# Tuning an antibody against an ArnR1-like winged helix-turn-helix protein

The target is an ArnR1-like winged helix-turn-helix domain-containing protein from a Desulfurococcaceae archaeon, possibly just one domain of it: MMKRCIHDVVYDILLSITNAGRPLKSRVCLASNLPLDRCERLLKVMEEYGLIYSRIIEGRRVYVLTERGYQYMGIYESLRDIFPLHYKPT

The starting binder is an antibody Fv: VH: EVKLVESGGDLVKPGGSLKLSCAASGFSFNYDGMSWVRQTPDKRLEWVATISEDGSKTYYPDSVKGRFTISRDNAKNTLYLQIDSLKSEDTAIYFCARDFEGRFRDYWGQGTSVTVSS VL: DIVMTQSPATLSVTPGDRVSLSCRASQTVKYILHWYQQKSHESPRLLIKFAKFRASGIPSRFSGSGSGSDFTLSINSVEPEDVGVYYCQNMRRSTSTFGGGTKLEIK

Folding the sequences together gives this model.
Amino acid sequence: MMKRCIHDVVYDILLSITNAGRPLKSRVCLASNLPLDRCERLLKVMEEYGLIYSRIIEGRRVYVLTERGYQYMGIYESLRDIFPLHYKPT
Amino acid sequence: EVKLVESGGDLVKPGGSLKLSCAASGFSFNYDGMSWVRQTPDKRLEWVATISEDGSKTYYPDSVKGRFTISRDNAKNTLYLQIDSLKSEDTAIYFCARDFEGRFRDYWGQGTSVTVSS
Amino acid sequence: DIVMTQSPATLSVTPGDRVSLSCRASQTVKYILHWYQQKSHESPRLLIKFAKFRASGIPSRFSGSGSGSDFTLSINSVEPEDVGVYYCQNMRRSTSTFGGGTKLEIK
Repeated sequence: MMKRCIHDVVYDILLSITNAGRPLKSRVCLASNLPLDRCERLLKVMEEYGLIYSRIIEGRRVYVLTERGYQYMGIYESLRDIFPLHYKPT
Repeated sequence: EVKLVESGGDLVKPGGSLKLSCAASGFSFNYDGMSWVRQTPDKRLEWVATISEDGSKTYYPDSVKGRFTISRDNAKNTLYLQIDSLKSEDTAIYFCARDFEGRFRDYWGQGTSVTVSS
Repeated sequence: DIVMTQSPATLSVTPGDRVSLSCRASQTVKYILHWYQQKSHESPRLLIKFAKFRASGIPSRFSGSGSGSDFTLSINSVEPEDVGVYYCQNMRRSTSTFGGGTKLEIK
């Protein structure tokens, strides 16, 4: 069983956001399979590096991919195409 | 459910004017940019106007700049396109579309038909 | 201005065929390239965003590839309901440009 590296986790988060559109933190962190405190810390770092941003819509904070976030996903998928590693999704 | 419904398309003469409307429902209209895209009889798609979520910024291609005016009324969840000095090349089906974060158009209306003929 | 060129103009296929539709940009757009499907008498529908990411509800037989200026939409097993016109689009905040479309039909 191969564990996820940090880039696998970031990719899973970005994929969950783009599939949901503008999800709440709870939806993103549920999909991440991380403890909430670790997910929250990672989201802050991802936002700091410009992979995602957040907005307030009708009083709720939602997350959105940036163009840079889509770029990250594309590069990740290219690496996986060159060297297809398998990990357990969960 | 996101729904966009255009209206106001008509048969008009060259040099005339027309105002199109797009009624929006099923999403928080005032948080998204909106666009108008037309489809000419040869089936080509052409972007003709974009407006930011608060209406403060508008964008047009050079081909329609000065003749087309996009506007919105967020209290009524309605997008507008004013078309002045109509030309035969303005004949098209006009769609309104939601600009998801300014990146792509994820929802489109069914279109309203404008025909310019002498 | 960026010109988007699609080929072929028309593609006639048999159900079950694997097909590829081409879109070329006149200058690099990196991966800011989206694909739309328009069936007869319908409005366009978003298929693929950012060259390769399927929109919500799009069947897995659709896939996209490419970056820079050369892009491909693939359908790995065409179904009769896939008949329609396919458009590529480059979109920035202040401009957007569509390709001329590829018509897909069943013979």

Binder residues carry HC (heavy chain) or LC (light chain), and residues without a prefix belong to the target. Numbering runs sequentially along each chain. All structures and binding effects here come from computation, not experiment.

The site has two sides. The heavy chain meets strand residues Y53, R55, I57 and V64, along with loop residues G21, R22, E58 and T66. The light chain lies against helical residues T18, E67, Y70, Q71, M73 and E77. Each mutant is compared with the template, the best design so far, which at first is the starting Fv.

## HC Y31V and HC E101V

What happens when valine replaces both HC Y31 in CDR-H1 and HC E101 in CDR-H3? The modelled interaction gets much weaker, and the mutant has no reliable pose.

In the template, HC Y31 rests on I57 and hydrogen-bonds to the E58 backbone, while its own backbone bonds to R55. HC E101 forms salt bridges with R22 and R55, hydrogen-bonds to Y53 and touches V64. Valine offers neither the ring nor the charge, though the blame cannot be divided between the substitutions.

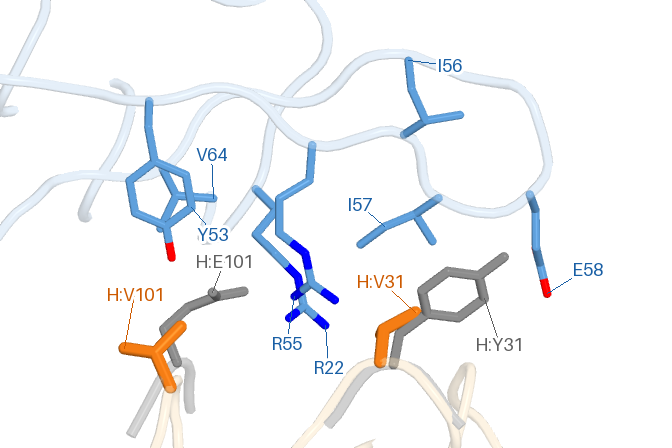
HC Y31V and HC E101V laid onto the template's pose near R22, Y53, R55, I57 and E58, with old side chains gray, new ones orange and target residues blue. Dashes in these pictures mark polar contacts in a single prediction; the discussion ignores those that don't recur across predictions.

## HC S28T

Can threonine stand in for HC S28 in CDR-H1? With this substitution the modelled interaction becomes far weaker.

The serine hydrogen-bonds to E58. Threonine keeps a hydroxyl, and its extra methyl might disturb that geometry, but the mutant cannot be placed with confidence. The contacts do not explain so large an effect.

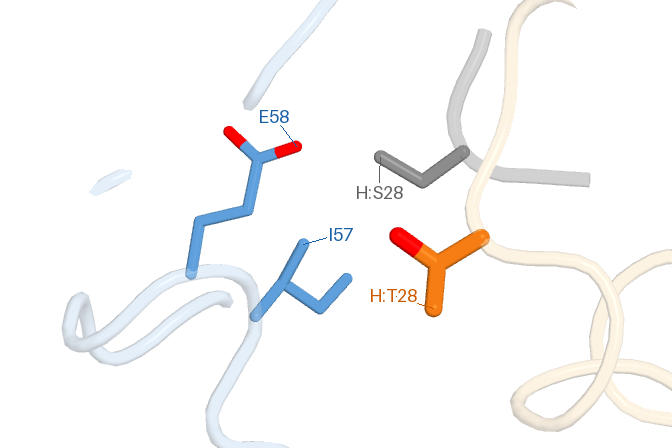
HC S28T beside I57 and E58.

## HC R98F

How does phenylalanine fare in place of HC R98, at the base of CDR-H3? It leaves the modelled interaction much weaker, with no dependable pose.

The arginine lies close to R22, so removing it should relieve some repulsion. However, arginine here often supports the antibody's own loop, and a ring may not fill that role.

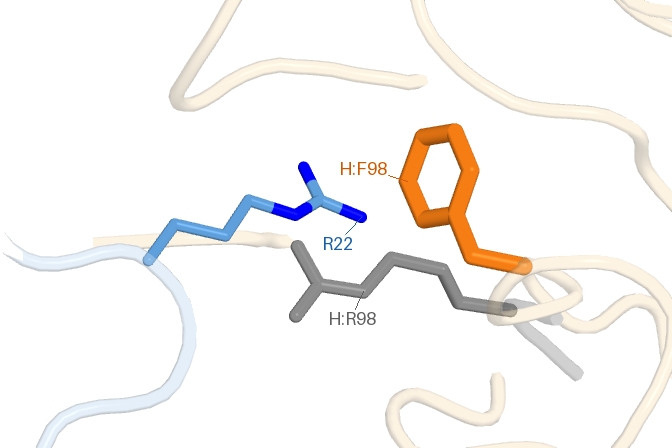
HC R98F near R22.

## LC Y31F

What does removing the hydroxyl of LC Y31 in CDR-L1 do? The modelled interaction gets stronger, and this mutant becomes the template.

The tyrosine packs only against Q71, whereas phenylalanine also reaches E67 and Y70. Without a hydroxyl that needs water or a bonding partner, the ring can probably settle closer to the helix.

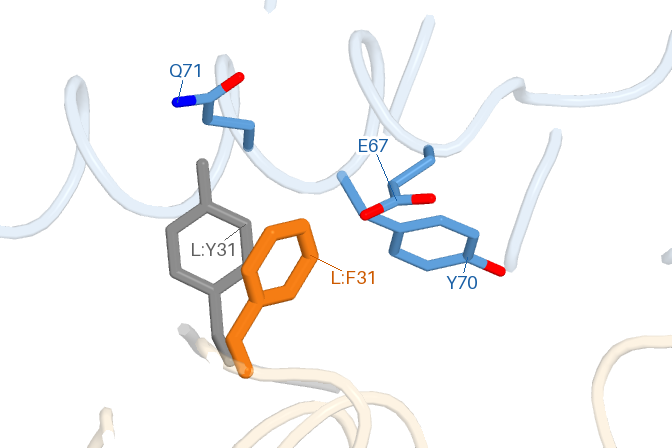
LC Y31F with E67, Y70 and Q71.

## LC K30R

Does arginine at neighboring LC K30 make a difference? The modelled interaction stays about the same, so the template is kept.

The lysine has no lasting target contact, while arginine forms a salt bridge with E67. LC F50 gains packing on E67, but LC F31 loses Y70. These changes may offset one another.

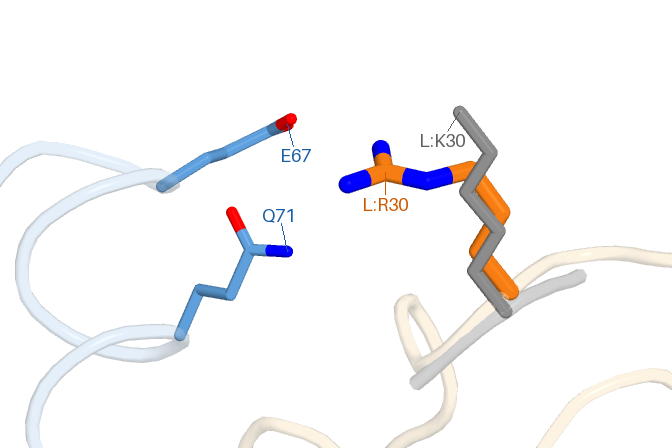
LC K30R near E67 and Q71.

## HC Y31E and HC R103L

What if HC Y31 becomes glutamate and HC R103, in CDR-H3, becomes leucine? Together they make the modelled interaction weaker.

HC E31 keeps the backbone bond to R55 and the packing on I57, adding a salt bridge with R55 but losing the bond to E58. HC R103 touches T66 and, in this template, hydrogen-bonds to the L65 backbone. Leucine gives these up to pack on E67 and Y70. HC F104 and LC K49 also gain contact with Y70, and LC F50 with E67. The gains apparently do not repay the losses, although either substitution could be responsible.

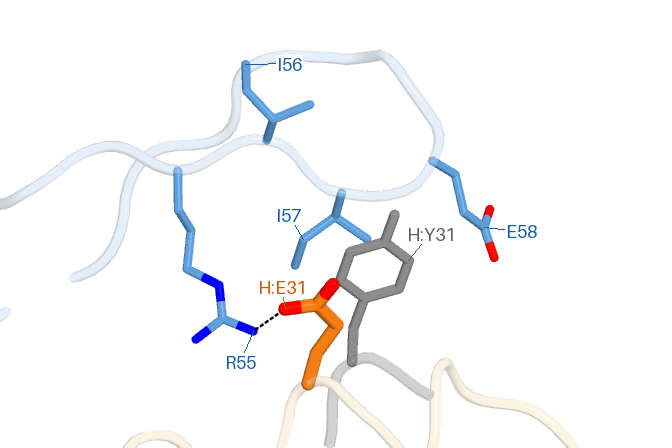
HC Y31E alongside R55, I56, I57 and E58.

## HC F100A and HC R103G

How does CDR-H3 respond to HC F100A with HC R103G? The modelled interaction gets far weaker, and no trustworthy pose emerges.

Alanine removes the ring that covers G21 and R22. Glycine removes the side chain that reaches L65 and T66, and may also loosen the loop. Either loss could matter.

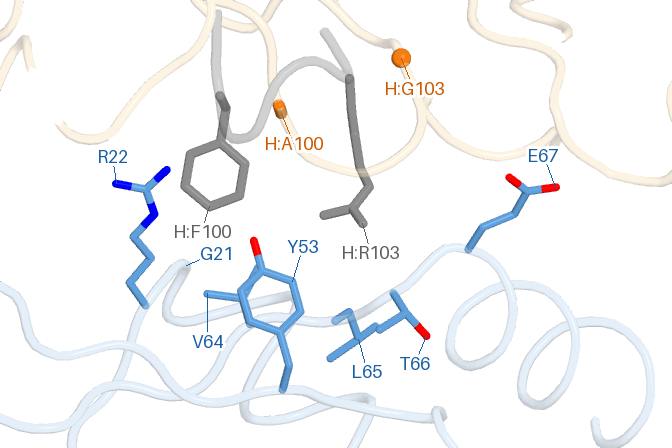
HC F100A and HC R103G near G21, R22, L65 and T66.

## HC R103Q and LC K30R

What comes of combining HC R103Q with LC K30R? The pair makes the modelled interaction stronger, and both substitutions join the template.

Glutamine no longer packs on T66 but retains the hydrogen bond to the L65 backbone, which needs a donor and no charge. LC R30 again pairs with E67. Elsewhere, HC Y31 gains packing on R55 and HC E101 on R22.

Less positive charge near the target's arginines may help. Since LC K30R alone changes little, the gain probably involves the glutamine, but it may require both substitutions.

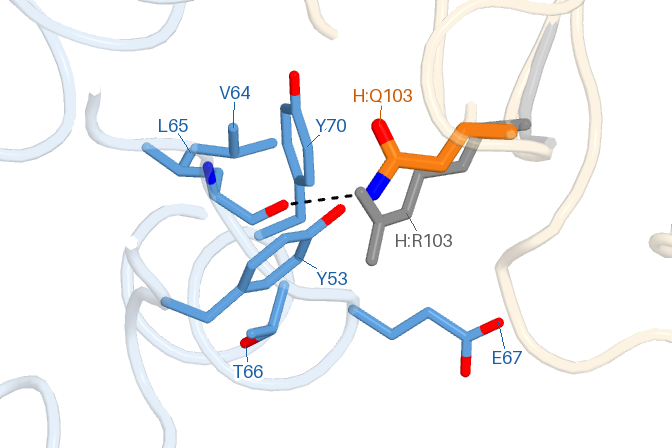
HC R103Q with V64, L65, T66, E67 and Y70.

## HC F104L

What is the effect of leucine at HC F104 in CDR-H3? A weaker modelled interaction results, and the template stands.

The phenylalanine only grazes Y70, and leucine makes no persistent contact. So small a difference hardly explains the outcome. The ring may instead help shape the loop or support the pairing of the chains.

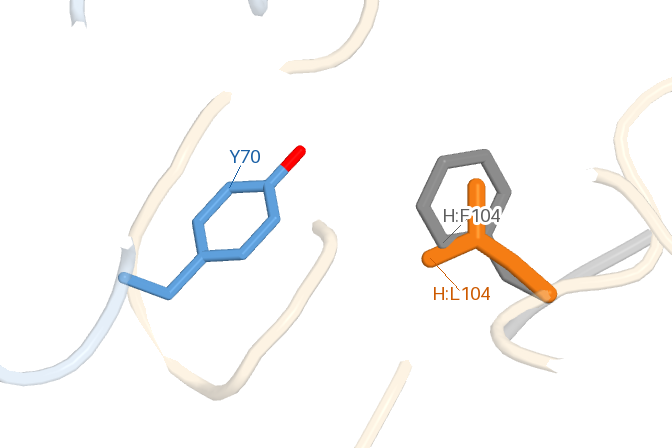
HC F104L near Y70.

## HC F100Y and LC A55E

Suppose HC F100 gains a hydroxyl and LC A55, in CDR-L2, becomes glutamate: what follows? The modelled interaction gets weaker.

HC Y100 trades packing on G21 for a hydrogen bond to its backbone, stays on R22 and reaches V64. Neither residue at LC 55 steadily contacts the target. Meanwhile, HC Y31 loses its packing on R55, and LC K49 its bond to the T18 backbone. This suggests a small shift in the fit, which either substitution might cause.

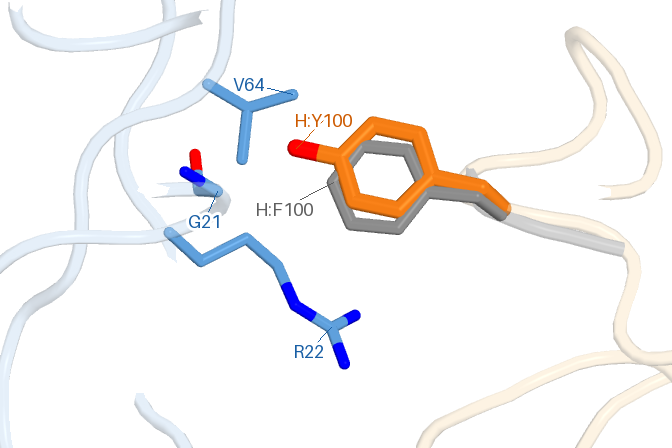
HC F100Y with G21, R22 and V64.

## LC F53Y

How about a hydroxyl on LC F53 in CDR-L2? The modelled interaction is essentially unchanged, and the substitution is not carried forward.

Both rings pack on Y70 and M73. Tyrosine also packs on E77 and hydrogen-bonds to E77 and the G74 backbone, while HC Y31 loses packing on R55 and LC K49 on Y70. The new bonds may do little more than replace bonds to water.

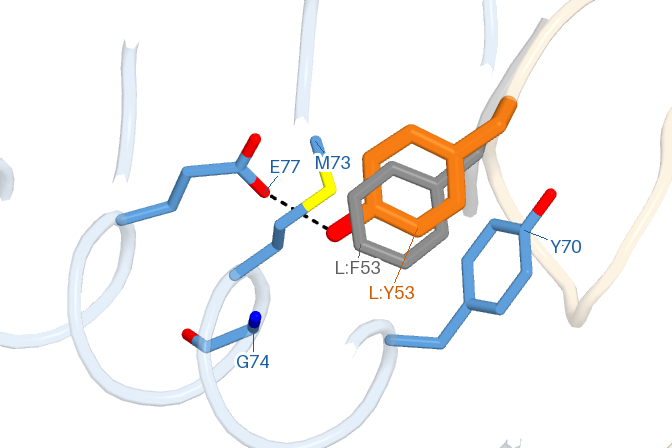
LC F53Y beside Y70, M73, G74 and E77.

## HC Y31T and HC R98K

Where do HC Y31T and HC R98K lead? In this mutant the modelled interaction is weaker.

Threonine keeps the backbone bond to R55 and the contact with I57, but loses the packing on R55 and the bond to E58. Lysine leaves a positive charge near R22, and LC K49 loses its bond to the T18 backbone. The missing ring is a plausible cause, but so is the missing arginine.

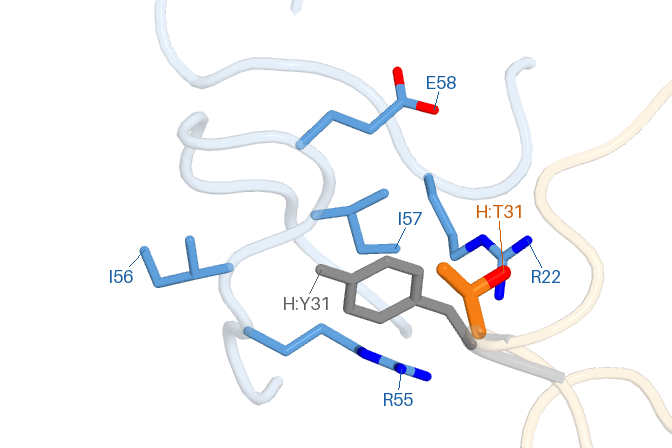
HC Y31T near R22, R55, I57 and E58.

## HC E101D

Can the shorter aspartate do the job of HC E101? The modelled interaction gets weaker with it.

Aspartate preserves the salt bridges with R22 and R55, the bond to Y53 and the contact with V64. It loses packing on R22, however, and HC Y31 loses packing on R55. Glutamate's extra methylene seems to let the charges meet while their surroundings stay snug.

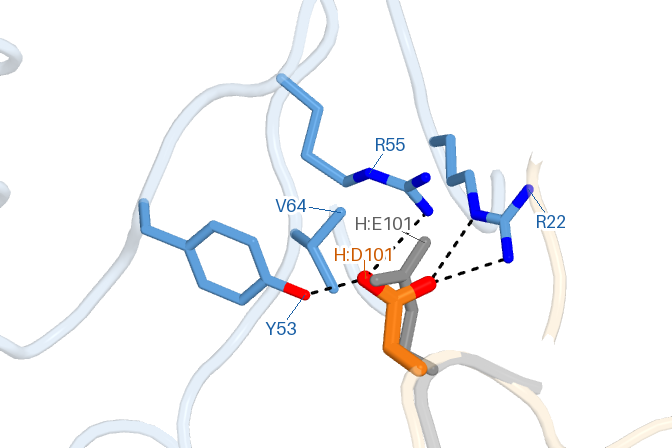
HC E101D among R22, Y53, R55 and V64.

## HC E101D and LC K49L

What if HC E101D comes with the framework substitution LC K49L? The modelled interaction becomes much weaker.

The aspartate behaves as before, and HC Y31 again loses packing on R55. Leucine still rests on Y70 but cannot make the lysine's hydrogen bonds to the side chain and backbone of T18. HC F100 also loses G21. Because the drop exceeds that for HC E101D alone, the lysine appears to be an anchor, at least in this combination.

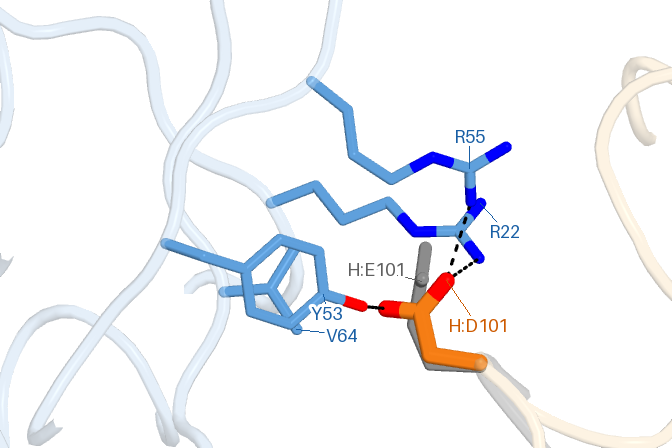
HC E101D in the double mutant, with R22, Y53, R55 and V64.

## HC Y31F

What does phenylalanine do at HC Y31? The modelled interaction holds roughly level, and the template remains.

Phenylalanine keeps the backbone bond to R55 and packs on both R55 and I57, losing only the bond to the E58 backbone. The ring therefore seems to matter more than its hydroxyl, consistent with the valine, glutamate and threonine mutants, although each of those carries a second substitution.

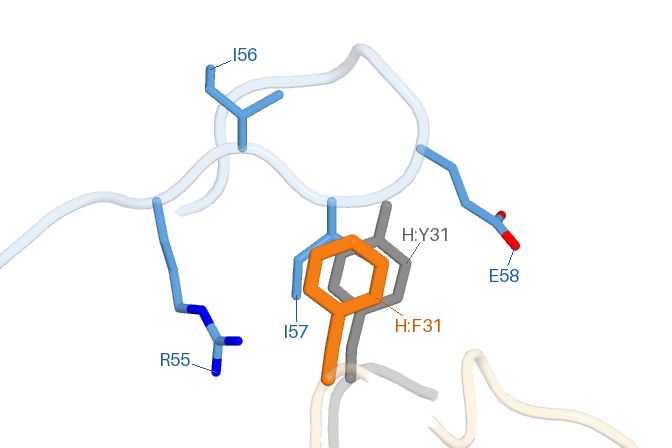
HC Y31F with R55, I56, I57 and E58.

## The resulting design

The best design carries LC Y31F, LC K30R and HC R103Q. Its modelled interaction is much stronger than that of the starting Fv, and its interface is predicted with confidence.

Its sequence is: VH: EVKLVESGGDLVKPGGSLKLSCAASGFSFNYDGMSWVRQTPDKRLEWVATISEDGSKTYYPDSVKGRFTISRDNAKNTLYLQIDSLKSEDTAIYFCARDFEGQFRDYWGQGTSVTVSS VL: DIVMTQSPATLSVTPGDRVSLSCRASQTVRFILHWYQQKSHESPRLLIKFAKFRASGIPSRFSGSGSGSDFTLSINSVEPEDVGVYYCQNMRRSTSTFGGGTKLEIK

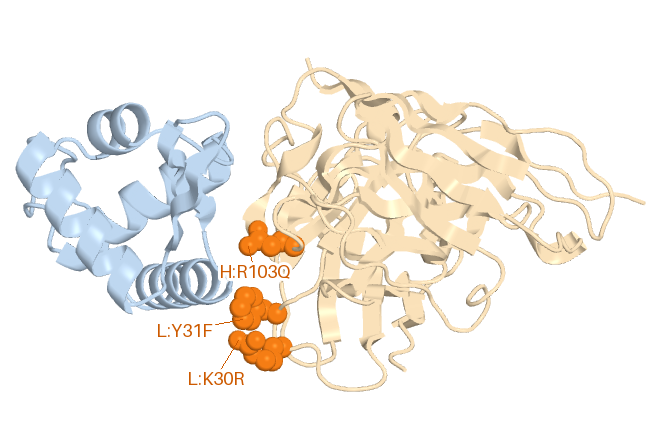
The whole final complex, with the target pale blue, the binder pale orange and the side chains that differ from the start as orange spheres.

## What this target wants

On the strand side, the predictions favor glutamate at HC 101, long enough to pair with R22 and R55 while bonding to Y53. They favor an aromatic ring at HC 31 over R55 and I57, phenylalanine at HC 100 over G21 and R22, and serine at HC 28 for E58. The best design also offers the L65 backbone a neutral donor, HC Q103, and retains the untested salt bridge between HC D32 and R22.

Along the helices, they favor phenylalanine at LC 31, lysine at LC 49 for T18, and either phenylalanine or tyrosine at LC 53. LC R30 pairs with E67, though it brings no clear gain alone. LC I32, LC F50 and LC K52, all left untested, complete the contacts with E67, Y70 and E77.

The predictions argue against shortening HC E101, branching HC S28, stripping side chains from CDR-H3, or making LC K49 nonpolar. They also favor keeping HC R98 and HC F104, whose value is not evident from their target contacts. An added hydrogen bond or salt bridge does not by itself promise stronger predicted binding, especially when existing packing is lost.